Engineer: The target is baculoviral IAP repeat-containing protein 5 from Lygus hesperus: MEMSFNLGHPANRLVSFKRHKWIHKEDAPCSPLEMAKAGFVATRKDCAVCHYCKKELDYWEAVDVPWNEHKAHNPECPFVKYYATPPDQVLVIDALRLEKDRLIYQAELEHKKNAAEIEKQREAIRAAMEARGKHGKSKKKA

The starting binder is a nanobody, numbered sequentially rather than by an antibody scheme: QVQLQESGGGLVQAGGSLRLSCAASGSDVSKDINGWYRQAPGKQREFVAISDGPSALYAGSVKGRFTISRDNAKNTVYLQMNSLEPEDTAVYYCNVYDDYGEYWGQGTQVTVSA

Here is the predicted structure of the unmutated complex.
């Protein structure tokens, strides 16, 4: 299995913290490895996003425990629901199951976003039709 | 220029142990992310271990048997492999992620006979 660009693999997530010059040291609770074990990918020196739920958290302090912050900020994340504690090993079956869960979660988020946009458009159309109804009663056809 | 040289591979019977070494030059292993990967014939390269120094993460197939470590004074990364199995037979590559990118060694062959 080729793991290129696969942020489902924690080694690839760990490397992101080096590339973005993560500001917390290796012996801190929010060290690069502890962040990677918790599902995070660095996006800036003090900002990270979960690969699975796309929740972005910034302003990390050295004492923050990544797993606890992740669960607190998005308990519905498929990664934090899959594991009881931060994983300390990489298993192929877990990676496959989590990739499936990630894709389902992302599709559900996209569906909710699209449904909200459709409802927003329905409200705009209804408001426009009510305005047309009032104007239509008072307008002569040109 | 970063150069990585693996050594310590060879032929060993199942149940045996080997210690792989990766001597680095042009980078400081104490400041880098250090890793080990392996590739068996006909298979894709697979993750074995990675470390940022204080902590490490392992492939599930090797956890409890393999240990990544480093000697900063020698600028060298190690992989201690215990309880070896025929399925561990592969070319083992060390890699380093520094501030500028990712670097690989040329690999060392490990063969575990039944």
């Amino acid at each position: 299995m080729e793991m290129s660009f696969n942020l489902g693999h924690p080694a690839n997530r760990l490397v992101s913290f080096k590339r973005h010059k993560w500001i917390h040291k290796e012996d801190a609770p929010c060290s690069p490895l502890e962040m990677a074990k918790a599902g995070f990918v660095a996006t800036r020196k003090d900002c990270a996003v979960c690969h699975y739920c796309k929740k972005e958290l910034d302003y990390w302090e050295a004492v923050d425990v990544p797993w606890n912050e992740h669960k607190a900020h998005n308990p519905e994340c498929p990664f934090v629901k899959y594991y009881a504690t931060p994983p300390d090993q990489v298993l192929v079956i877990d990676a496959l199951r989590l990739e499936k869960d990630r894709l389902i979660y992302q599709a559900e988020l996209e569906h909710k976003k699209n449904a909200a946009e459709i409802e927003k458009q329905r409200e705009a159309i209804r408001a426009a039709m009510e305005a047309r109804g009032k104007h239509g009663k008072s307008k002569k056809k040109a | 220029q970063v150069q990585l040289q693996e050594s310590g591979g060879g032929l060993v019977q199942a149940g045996g142990s080997l210690r792989l070494s990766c001597a680095a030059s042009g980078s400081d292993v104490s400041k880098d992310i250090n890793g080990w990967y392996r590739q068996a014939p006909g298979k894709q390269r697979e993750f074995v271990a990675i470390s940022d120094g204080p902590s490490a993460l392992y492939a599930g197939s090797v956890k409890g048997r393999f240990t990544i470590s480093r000697d900063n004074a020698k600028n060298t990364v190690y992989l201690q492999m215990n309880s070896l199995e025929p399925e561990d037979t592969a070319v083992y590559y060390c890699n380093v992620y520094d501030d500028y990118g990712e670097y690989w060694g040329q690999g060392t062959q490990v063969t575990v006979s039944a």

How does it sit?

Analyst: All structures and binding outcomes here are computed predictions, not measurements. The binder's Ile33, Phe47, Ile50 and Tyr97 cover a helical patch that includes the target's Ala11, Leu14 and Val15, while its Asp99 forms a salt bridge with target Lys18. CDR2 reaches target Glu26 and Leu33, and the binder's stretch from Leu57 to Lys63 follows the target loop from Asp88 to Val90.

Engineer: How does binding shift, if at all, with I33T+S55M+Y97W?

Analyst: Predicted binding shifts far downward. The original side chains rest against the target's Leu14, Val15, Lys18 and Leu33, but the variant has no reliable pose. Threonine may cover the helix less well than isoleucine, though no single substitution can be blamed.

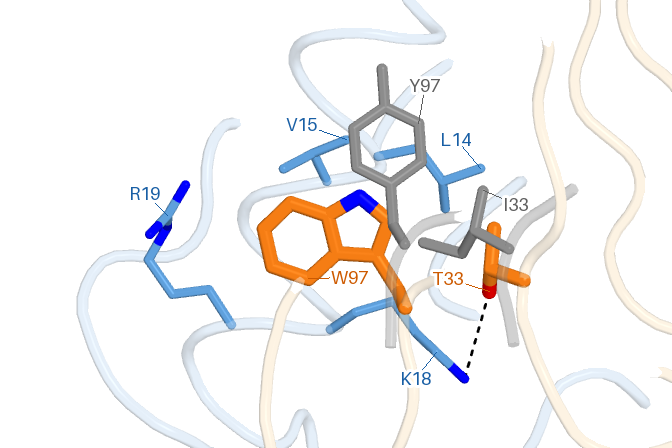
Y97W and I33T near target Leu14, Val15, Lys18 and Arg19, with old side chains gray, new ones orange and target residues blue. These views use one predicted model apiece and draw its polar contacts as dashes; only those that persist from model to model count as bonds in the text.

Engineer: Does D32E+I50R+S55D sacrifice binding strength?

Analyst: Yes, a great deal in the prediction, and no trustworthy pose emerges. Binder Ile50 sits against target Ala11 and Leu14, a nonpolar spot that probably accommodates arginine poorly.

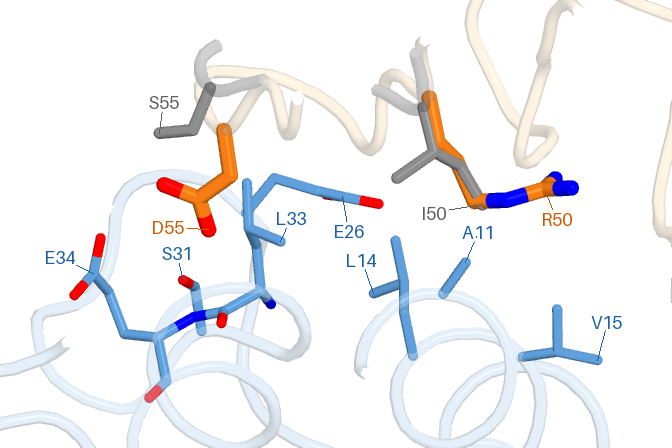
I50R and S55D, laid onto the earlier pose, near target Ala11, Leu14, Leu33 and Glu34.

Engineer: Is I50T+S55W an improvement or a regression?

Analyst: A large predicted regression, with the binder's placement uncertain. Threonine offers target Leu14 less hydrocarbon, and tryptophan may crowd target Leu33. Either could be responsible.

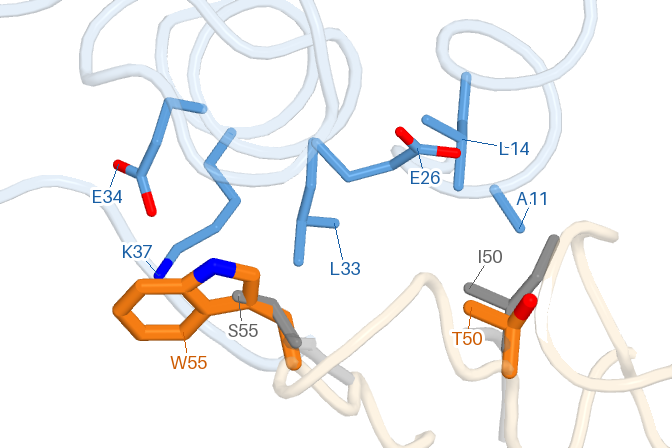
S55W and I50T near target Ala11, Leu14, Leu33 and Lys37.

Engineer: Is P54S+Y58W bad news for binding?

Analyst: No, the prediction is good news, and this becomes the best design so far. Where proline only leans on target Glu26, Ser54 hydrogen-bonds to its backbone. Trp58 keeps the backbone bond to target Val90 and adds one to target Asp88. Either substitution may account for the gain.

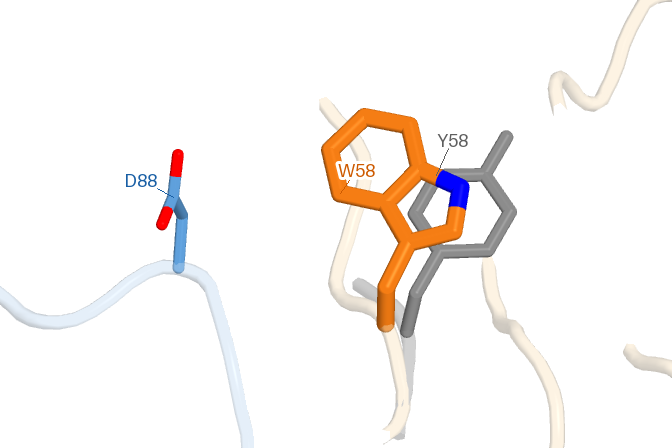
Y58W beside target Asp88.

Engineer: Does the binder bind better with G101A?

Analyst: No, it is predicted to bind about the same, so glycine stays. Neither residue makes lasting contact with the target in this design.

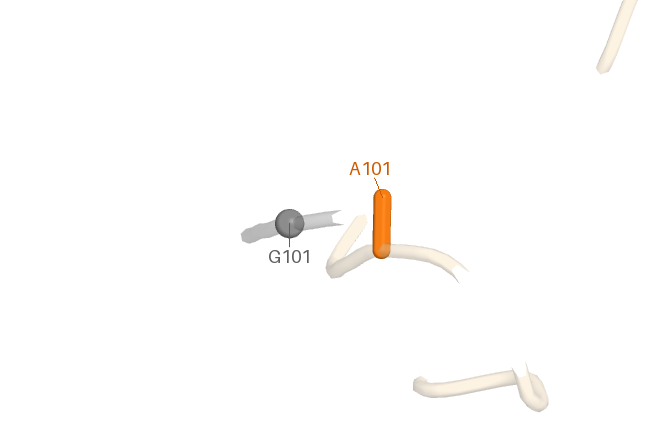
G101A, with no target residue close enough to draw.

Engineer: I need something at least as good as the best design so far. Does D32W+W58N clear that bar?

Analyst: No, it is predicted to fall far short and has no dependable pose. Binder Asp32 has no steady target partner, and Trp58 bonds through its backbone, so the contacts leave this unexplained.

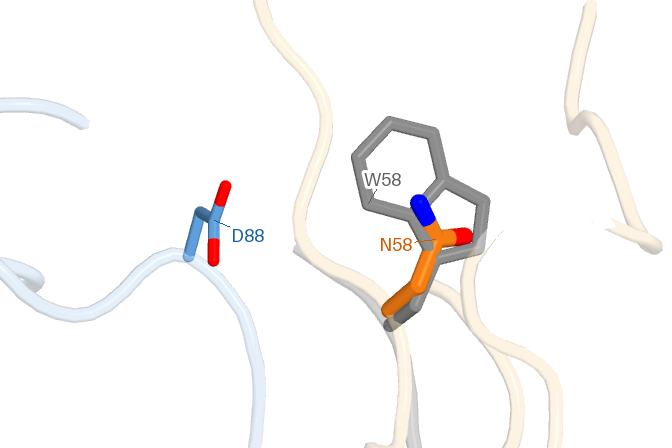
W58N beside target Asp88.

Engineer: Which way does binding shift with I50F+D99T?

Analyst: Sharply downward, by prediction. Phe50 still touches target Leu14 and also reaches Ala11, but Thr99 gives up the salt bridge to target Lys18. Losing that charge pair is a plausible cause, although the larger ring may also fit badly.

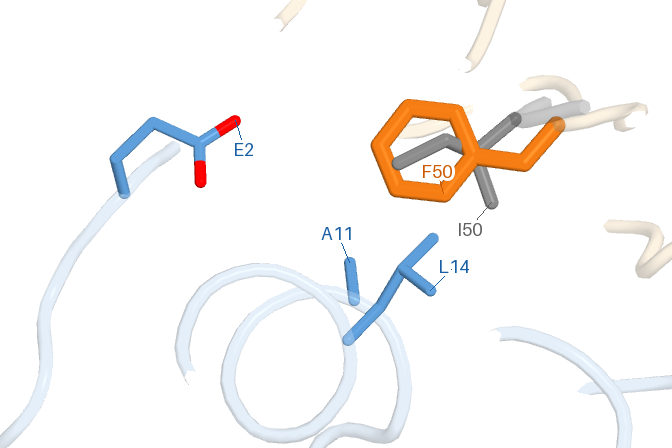
I50F near target Glu2, Ala11 and Leu14.

Engineer: Does D32Y+I33Y+S55P cost binding strength?

Analyst: Yes, the predicted cost is large, and the pose becomes unreliable. Tyrosine may be too big for Ile33's place against target Leu14 and Lys18. Proline also lacks the hydroxyl of Ser55, which hydrogen-bonds to target Glu34 and Lys37.

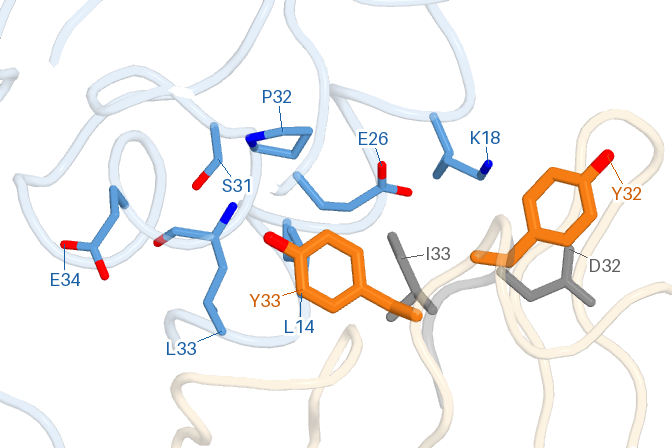
I33Y and D32Y, laid onto the earlier pose, near target Leu14, Lys18, Glu26 and Leu33.

Engineer: Is I33L+D52Y a step forward or back?

Analyst: A predicted step back. Leu33 of the binder adds contact with target Val15, and Tyr52 trades the target's Leu33 for its Leu14 and Pro32. However, binder Ile50 loses target Leu14 and Ser55 loses its hydrogen bonds, suggesting that the ring displaces its neighbours.

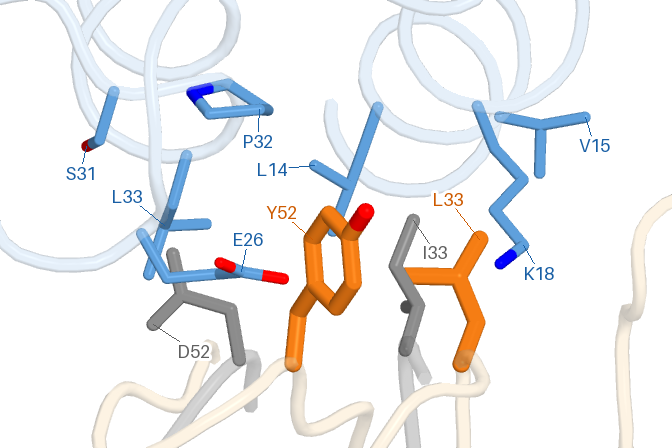
D52Y and I33L near target Leu14, Val15, Glu26 and Pro32.

Engineer: Is Y97N bad news?

Analyst: No, it is good news for predicted binding, and the new best design so far. Tyr97 lies against target Val15 and Lys18. Asn97 keeps the Val15 contact and hydrogen-bonds to target Arg19, as do the backbones of binder Asp98 and Gly101. The smaller, polar side chain seems to let CDR3 settle around that arginine.

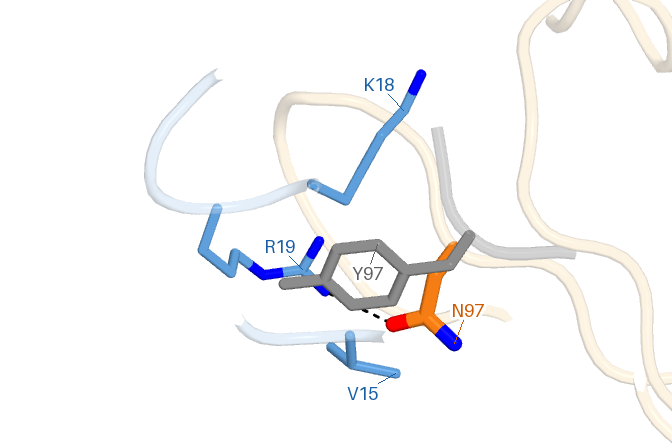
Y97N near target Val15, Lys18 and Arg19.

Engineer: Does it bind better with D52Y+W58Y+N97Y?

Analyst: No, it is expected to bind worse. Restoring Tyr97 removes the bonds from binder positions 97 and 98 to target Arg19, undoing the previous step. Tyr52 again reaches target Leu14 and Pro32, while Ser54 loses its hold on target Glu26. Tyr58 drops the backbone bond to target Asp88.

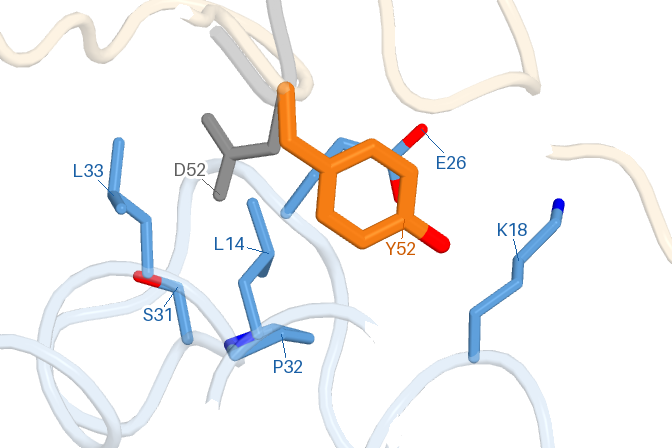
D52Y near target Leu14, Lys18, Glu26 and Pro32.

Engineer: Does S54H+W58Y+G101A at least match the best design so far?

Analyst: Yes, it is predicted to surpass it, and all three substitutions carry forward. His54 gives up serine's hydrogen bond but lies against both Glu26 and Asp27 of the target, an acidic pair that may suit its polar ring. Tyr58 loses the backbone bond to target Asp88, though binder Lys63 gains one. Ala101 keeps the bond to target Arg19. The credit cannot be divided, but Trp58 is evidently dispensable.

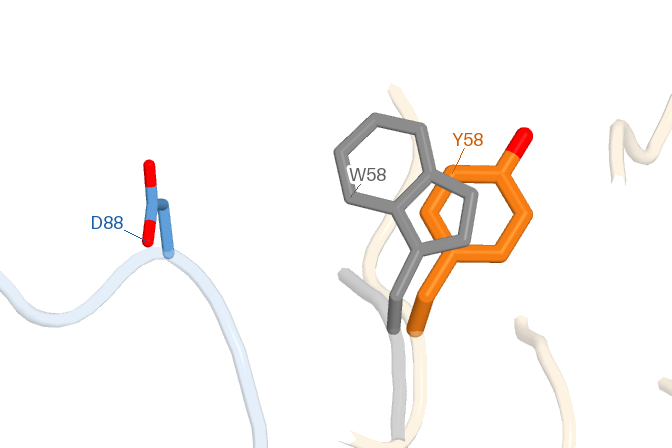
W58Y beside target Asp88.

Engineer: How does binding shift with I33S?

Analyst: It shifts steeply downward in the model. Binder Ile33 covers target Leu14, Val15 and Lys18, whereas serine only grazes the surface. Binder Lys31 also loses its bond to target Lys18, and Ile50 its contact with target Ala11. This lone substitution suggests that nonpolar bulk here supports the surrounding interface.

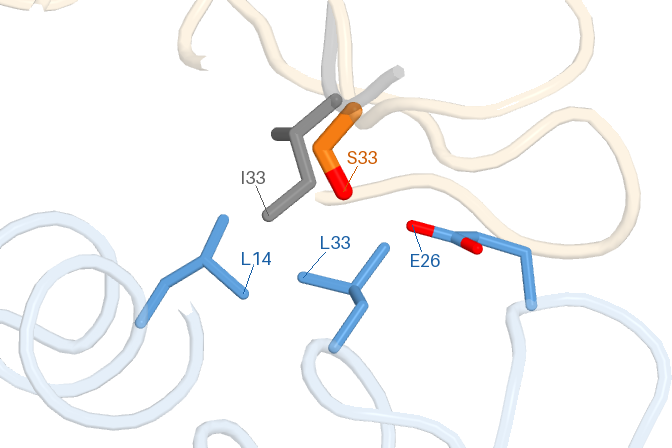
I33S, with the old binder laid onto the new pose, near target Leu14, Glu26 and Leu33.

Engineer: Does D52E+S55P+Y58R sacrifice strength?

Analyst: Yes, much predicted strength is lost. Glu52 adds target Pro32, Pro55 meets target Leu33, and Arg58 keeps the backbone bond to target Val90. Yet binder His54 leaves target Glu26 and Asp27, perhaps because CDR2 is reshaped.

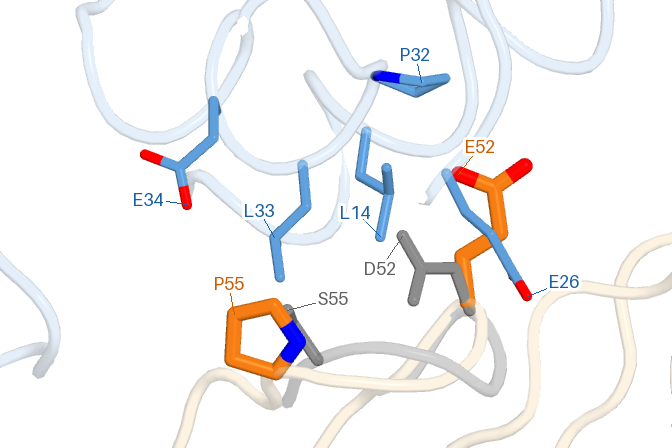
D52E and S55P near target Glu26, Pro32, Leu33 and Glu34.

Engineer: Is A101Y an improvement or a regression?

Analyst: Neither; it is predicted to perform on par, and alanine stays. Both residues bond to target Arg19 through the backbone, so the side chain probably matters little. A further backbone bond from binder Tyr100 to that arginine brings no clear benefit.

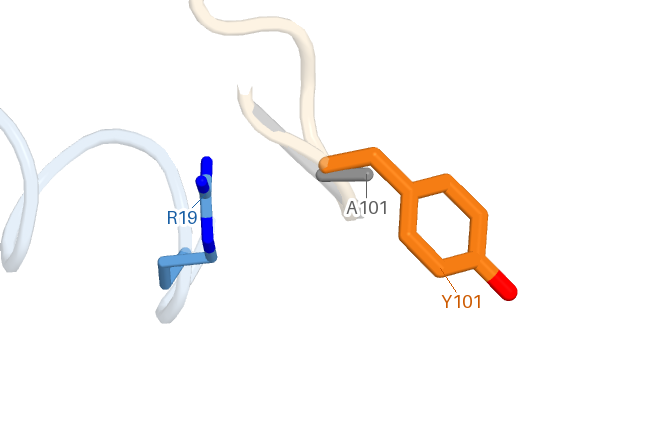
A101Y beside target Arg19.

Engineer: Is D52N bad news?

Analyst: Yes, very bad news in the prediction. Asp52 simply rests against target Glu26, while asparagine hydrogen-bonds to it and touches target Leu33. That looks attractive locally, but binder Asn97 and Asp98 lose target Arg19, and Lys63 loses its bond to the backbone of target Asp88. The new bonds may pull the binder out of position.

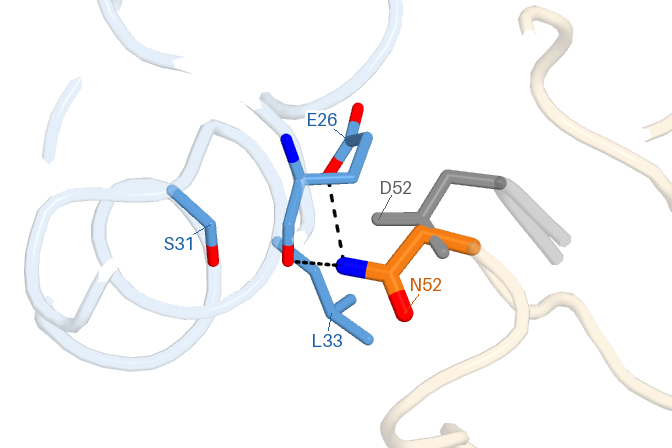
D52N near target Glu26, Ser31 and Leu33.

Engineer: Does it bind better with I50K+D52K+L57F?

Analyst: No, predicted binding is far worse, with no convincing pose. Lys50 would bring a charge to target Ala11 and Leu14, and Lys52 reverses one. Phenylalanine may also overfill Leu57's place among target Pro10, Asp88, Gln89 and Val90.

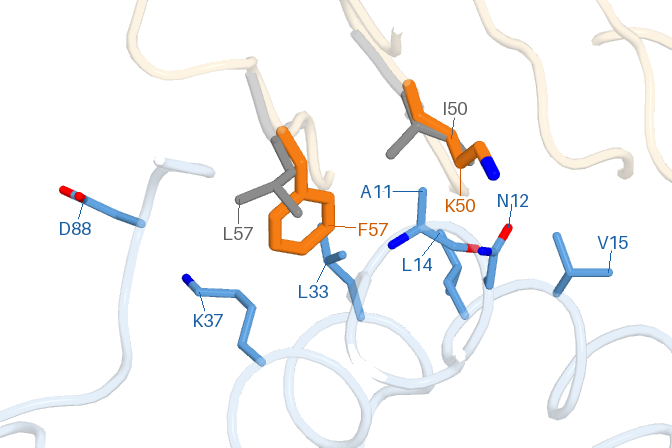
L57F and I50K, laid onto the earlier pose, near target Ala11, Leu14, Leu33 and Asp88.

Engineer: Which design is best overall?

Analyst: The one carrying P54H+Y97N+G101A relative to the start. It has a confidently modelled interface and far better predicted binding: QVQLQESGGGLVQAGGSLRLSCAASGSDVSKDINGWYRQAPGKQREFVAISDGHSALYAGSVKGRFTISRDNAKNTVYLQMNSLEPEDTAVYYCNVNDDYAEYWGQGTQVTVSA

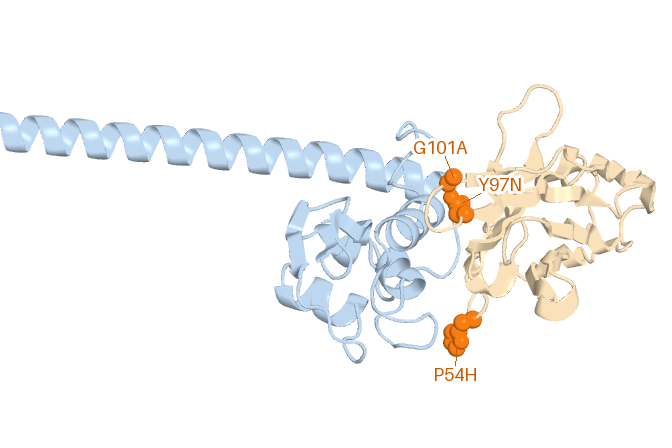
The final complex, with the target pale blue, the binder pale orange and side chains that differ from the start as orange spheres.

Engineer: What does this target want from a binder?

Analyst: The predictions favor aliphatic side chains, binder Ile33 and Ile50, over the target's Ala11, Leu14 and Val15. Beside that patch they favor polar partners: Asp99 for target Lys18, and Asn97 with the CDR3 backbone for target Arg19. Asp52 and His54 suit the target loop at Glu26 and Asp27. Binder Phe47, Leu57 and the backbones of Tyr58 and Gly60 hold the region around target Val90, with Lys63 pairing with target Asp88. Binder position 101 tolerates small or large side chains.

They argue against serine at binder position 33, tyrosine at 97, and even the modest swap to asparagine at 52. Replacing Ile50, Ser55 or Asp99 also looks risky, though those changes appear only in combinations. Extra local contacts are a poor bargain when established ones elsewhere are lost.